The target was a bacterial protein containing a pyridoxamine 5'-phosphate oxidase N-terminal domain. Its binding site spanned helices, strands and loops, with a nonpolar patch bordered by charged side chains, many of them arginines.

Target sequence: MPAEPSTRRHFREGAAPMPTQSQLPPQIEQFLHDNPQGVLTSFRRNGMPQLSIVTVYPRDGGVGISITETRAKFKNLLRDPRCSVLVSHVDWWSGFLVFEGRAELIHSGNADAEVLRLARRRIFSATTRRRSADWDQYDRIAATDKRVAMVVRPDHIYGSALARMREALAK

Starting binder, a helical miniprotein of 79 residues: MSLIDEAFAIFDRLRNGRPPSSDEQYEKMGRVLAEAQAFLAAQKESGDGDYEDVEDRLFFVALAFRDELKEYRERERRR

All structures here were modeled, so every binding effect is a prediction rather than a measurement. Each round made swaps in the best binder so far, the parent sequence.

Round 1 combined Arg15→His, Glu52→Lys and Leu63→Glu, and the prediction was far weaker binding. Binder Arg15 had lain against target Pro36, Thr128 and Arg129, Glu52 had paired with target Arg71, and Leu63 had touched target Phe124 and Tyr138. The variant could not be placed reliably. Charge repulsion at Arg71 and a carboxylate beside aromatic rings were both plausible causes.

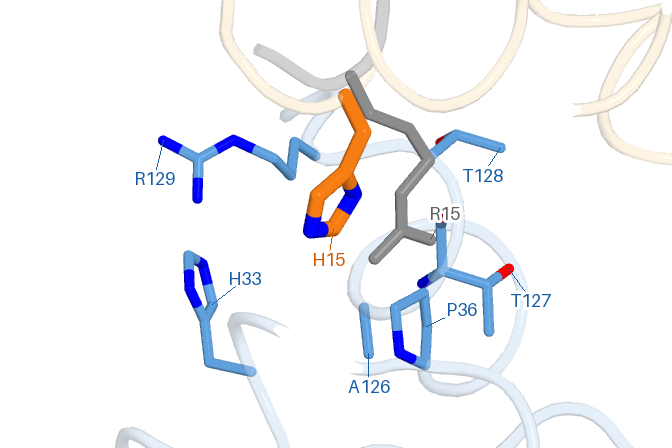
Arg15→His near target Pro36 and Arg129, with the old side chain gray, the new one orange and target residues blue. Here and below, any dashes link polar atoms that lie close in one sampled model; the discussion ignores those that don't recur across predictions.

In round 2, Phe11→Ile, Asp56→Arg and Glu71→Tyr were predicted to strongly disfavor complex formation relative to the parent sequence. Binder Phe11 had rested on target Thr127 and Thr128, while Asp56 and Glu71 had formed salt bridges to target Arg147 and Arg130. No dependable pose emerged, perhaps because those arginines lost their acidic partners.

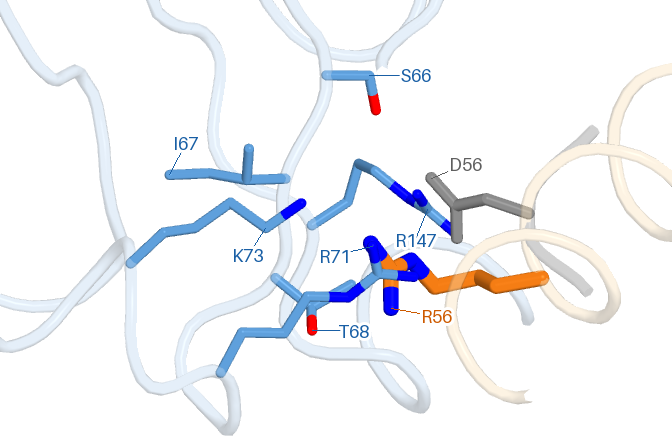
Asp56→Arg, overlaid on the earlier pose, near target Arg71 and Arg147.

The round 3 variant, Arg15→Tyr with Phe60→Ile, was expected to bind far worse. Binder Phe60 had packed against target Ile123, Phe124 and Thr128, a surface that the smaller, branched isoleucine might cover poorly. The new arrangement was uncertain, and either swap could have been responsible.

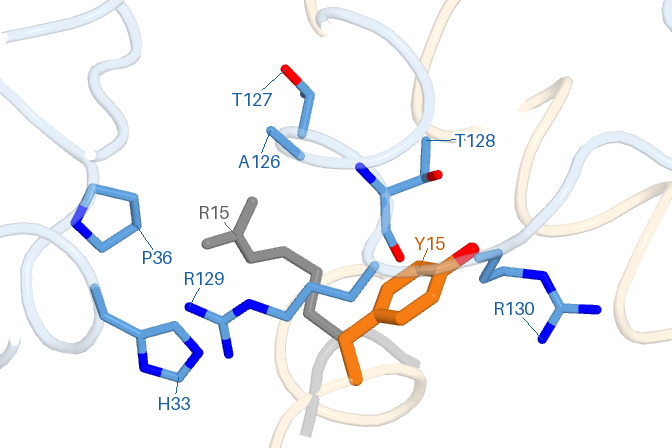
Arg15→Tyr, overlaid on the earlier pose, near target Thr127 and Arg129.

When round 4 put Arg15→Tyr, Glu52→Met and Lys70→Leu into the binder, predicted affinity fell. Binder Lys70 had only grazed target Ala133, so likelier costs were the salt bridge from Glu52 to target Arg71 and the hydrogen bond from Arg15 to the backbone of target Thr127. The model was too uncertain to confirm this.

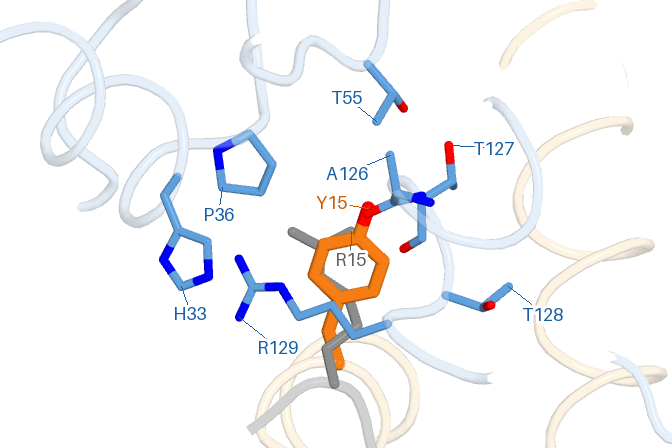
Arg15→Tyr, overlaid on the earlier pose, near target His33 and Pro36.

For Arg15→Trp and Glu52→Gln in round 5, the computed result was much poorer binding. Glutamine offered target Arg71 no negative charge, and a rigid indole may have fitted badly where flexible arginine had lain along the target. New contacts could not be assigned.

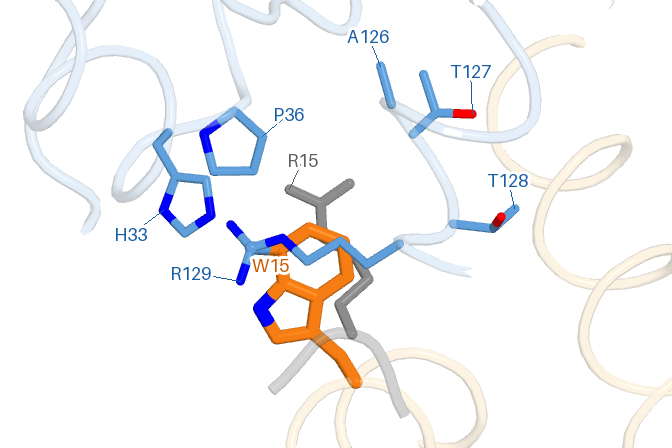
Arg15→Trp near target Pro36, Thr128 and Arg129.

Relative to the parent sequence, Phe60→Asn and Asp67→Glu in round 6 strongly disfavored the modeled complex. Asparagine put a small polar group where the binder had met the nonpolar patch. The longer glutamate may also have upset the hydrogen bond from binder Asp67 to the backbone of target Ala133, although no trustworthy pose was obtained.

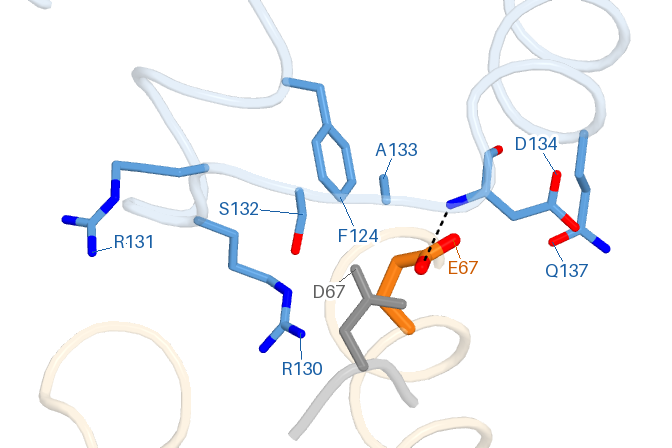
Asp67→Glu near target Ser132 and Ala133.

The round 7 variant, carrying Phe11→Tyr, Glu52→Gln and Glu71→Gln, was predicted to bind far worse. Its placement was unresolved. The swaps nearly preserved shape, but they neutralized the partners of target Arg71 and Arg130 and added a hydroxyl to a packing ring, suggesting that shape alone was insufficient.

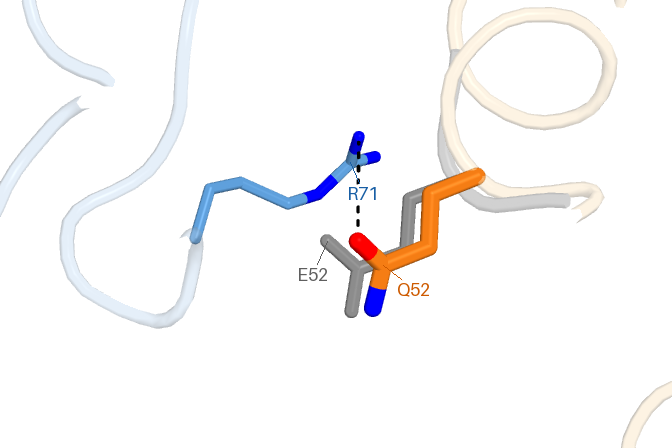
Glu52→Gln beside target Arg71.

With Asp53→Ser, Arg57→Lys and Arg66→Asp in round 8, predicted affinity rose, and all three were carried forward. Binder Ser53 still touched target Ile53 but lacked the salt bridges to target Arg71 and Lys73, while Lys57 and Asp66 gave up hydrogen bonds to target Thr55 and Gln137.

Those losses did not explain the gain, but changes elsewhere may have. Binder Glu55 paired with target Arg71, Asp67 paired with target Arg130, and Lys70 hydrogen-bonded to target Gln137.

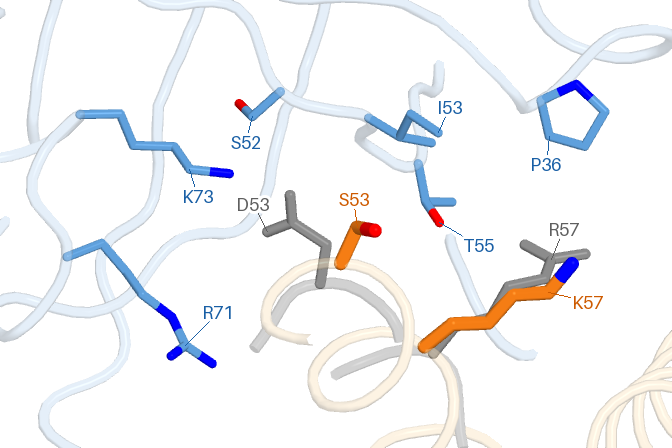
Asp53→Ser and Arg57→Lys near target Ile53, Thr55, Arg71 and Lys73.

Round 9 brought Ser53→Asp and Asp67→Gln, and the prediction was better binding, making this the parent sequence. The restored binder Asp53 paired with target Arg71 and Lys73 and hydrogen-bonded to the backbone of target Ile53, while binder Glu55 lost its salt bridge. Gln67 traded its predecessor's charge pairing with target Arg130 for packing, and the backbone hydrogen bond moved from target Ala133 to Asp134. Serine may therefore have been a passenger in the previous round, though neither round isolated it.

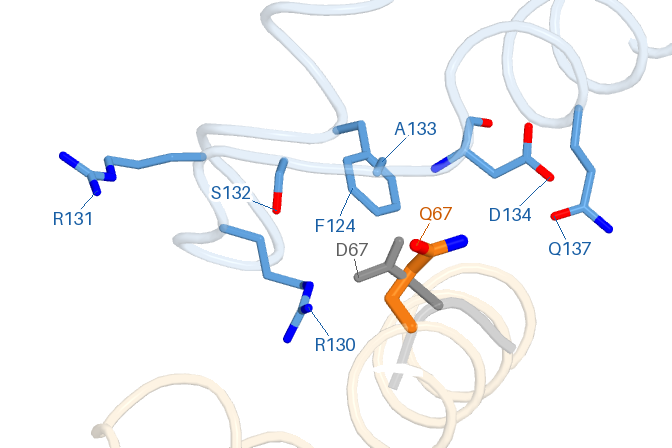
Asp67→Gln near target Arg130, Ala133 and Asp134.

In round 10, Asp48→Asn and Phe60→Tyr were predicted to favor complex formation, and both were kept. Binder position 48, in a loop, made no lasting target contact in either form. Tyr60 retained packing on target Ile123 and Phe124, left Arg147, reached Thr127 and Tyr138, and hydrogen-bonded to target Ser66. It was the likelier contributor, since its ring covered the nonpolar patch while its hydroxyl could satisfy a polar neighbor.

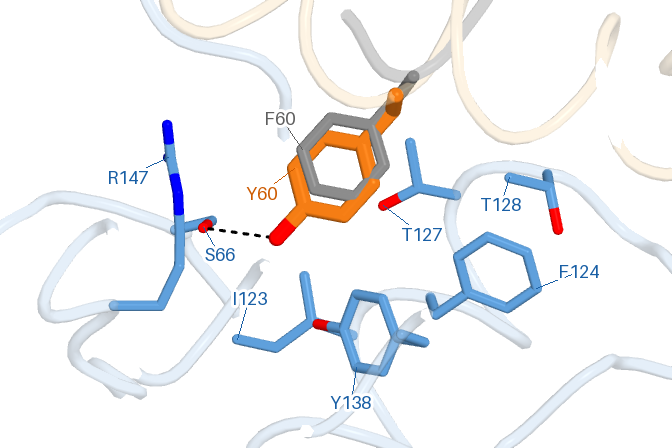
Phe60→Tyr among target Ser66, Ile123, Phe124 and Tyr138.

The Phe11→His and Asp66→Gln variant of round 11 was computed to bind much worse. In the parent sequence, Phe11 covered target Thr127 and Thr128, and Asp66 by now hydrogen-bonded to target Gln137. The smaller, more polar histidine may have packed less well, but without a credible pose the cause remained open.

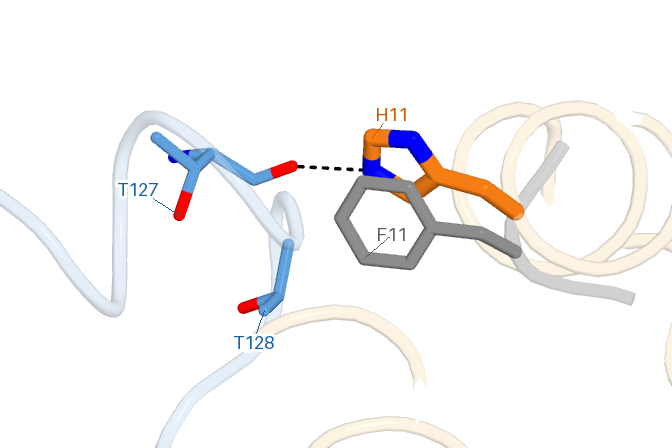
Phe11→His beside target Thr127 and Thr128.

When Glu55→Ala and Gln67→Met entered the binder in round 12, modeled affinity rose, and both joined the parent sequence. Ala55 gave up a salt bridge that Glu55 had regained with target Arg71. Met67 packed on target Phe124, Ala133 and Asp134 as glutamine had, but without its hydrogen bonds. Elsewhere, binder Arg15 regained its bond to the backbone of target Thr127, and Lys70 lost a salt bridge to target Asp134. Methionine may have helped because it costs less to bury than an amide.

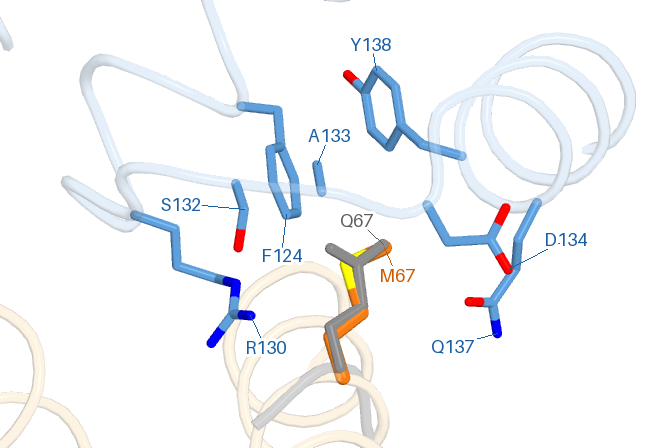
Gln67→Met near target Phe124, Ala133 and Asp134.

For Leu63→Val and Asp66→Gln in round 13, the predicted outcome was far weaker binding. Binder Leu63 had reached target Gln137, Tyr138 and Ile141, whereas valine touched only Phe124, and binder Phe59 and Tyr60 each shed some earlier packing. Gln66 kept the hydrogen bond to target Gln137. The shorter valine was thus the clearer suspect, although Asp66→Gln had also featured in round 11 and could not be cleared.

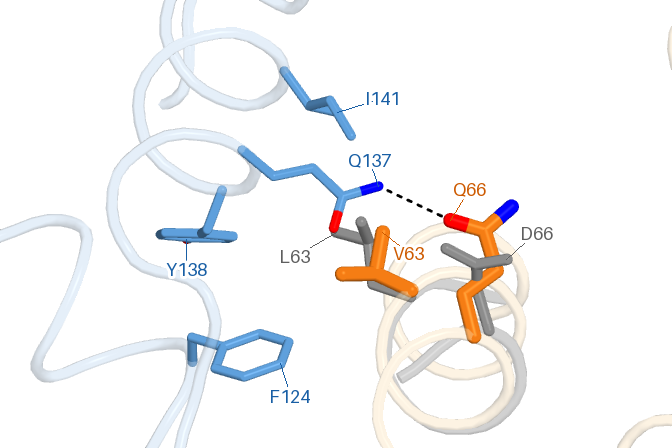
Leu63→Val and Asp66→Gln near target Phe124, Gln137, Tyr138 and Ile141.

Relative to the parent sequence, Asn16→Asp and Asp56→Glu in round 14 were expected to disfavor the complex heavily. Binder Asn16 had hydrogen-bonded to target Arg129, and Asp56 had bridged target Arg71 and Arg147. Both replacements were acids facing arginines, so simple charge matching did not explain the loss. Side-chain geometry may have mattered, but the variant had no well-defined pose.

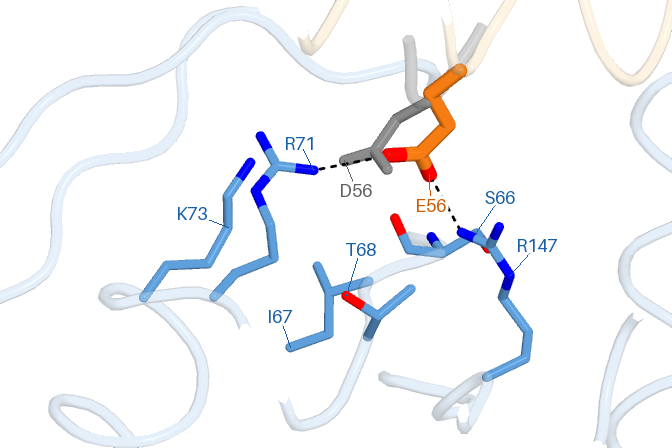
Asp56→Glu near target Arg71, Lys73 and Arg147.

The round 15 variant, Asn16→Tyr with Met67→Arg, was predicted to bind far worse. Tyrosine added bulk where asparagine had bonded to target Arg129, and arginine brought positive charge to a packing position near target Phe124 and Arg130. Either might have disrupted the interface, which could not be modeled with confidence.

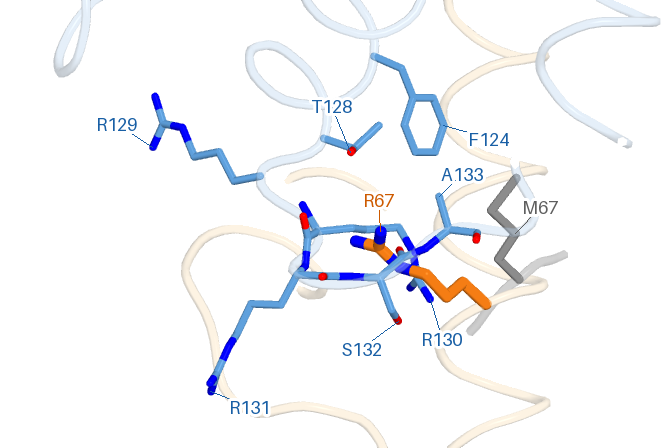
Met67→Arg, overlaid on the earlier pose, near target Phe124 and Arg130.

With Tyr60→Phe and Lys70→Arg in round 16, predicted affinity fell. Binder Arg70 gained a salt bridge to target Asp134 and a hydrogen bond to Gln137. However, Phe60 lost contact with target Ser66, Thr127 and Tyr138, and binder Asp56 no longer paired with target Arg71. Together with round 10, this suggested that the tyrosine hydroxyl was useful.

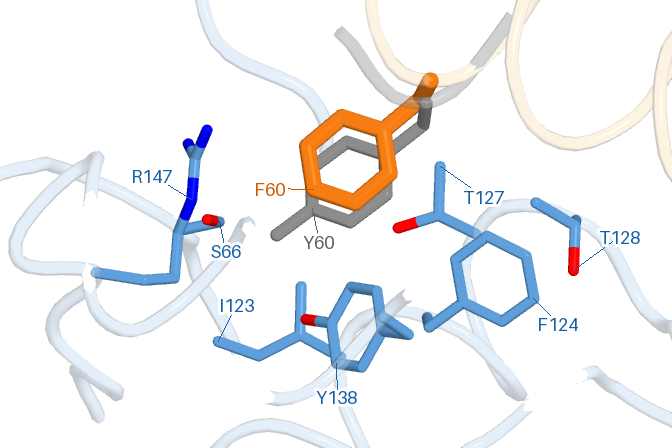
Tyr60→Phe among target Ser66, Phe124, Tyr138 and Arg147.

The best design was therefore that of round 12, predicted to bind far better than the start and with a confidently modeled interface. It carried Asp48→Asn, Glu55→Ala, Arg57→Lys, Phe60→Tyr, Arg66→Asp and Asp67→Met.

Final sequence: MSLIDEAFAIFDRLRNGRPPSSDEQYEKMGRVLAEAQAFLAAQKESGNGDYEDVADKLFYVALAFDMELKEYRERERRR

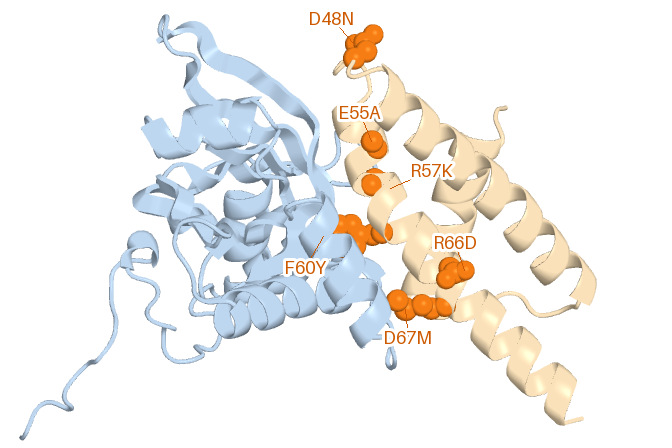
The final complex, with the target pale blue, the binder pale orange and side chains that differ from the start as orange spheres.

The predictions favored a binder whose third helix laid Phe59, Tyr60, Leu63 and Met67 across target Ile123, Phe124, Tyr138 and Ile141, with the tyrosine reaching target Ser66. Around these large, mostly nonpolar side chains, they favored acids at binder positions 52, 53 and 56 facing target Arg71, Lys73 and Arg147, and at 68 and 71 facing target Arg130. Binder Asp66 met target Gln137, while Phe11, Arg15 and Asn16 on the first helix held target residues 127 to 129.

Because swaps always came in groups, the cautions are inferences. The predictions argued against shrinking or charging the packing residues, neutralizing or reversing the acids at binder positions 52, 56 and 71, lengthening Asp56, and replacing the contact residues of the first helix.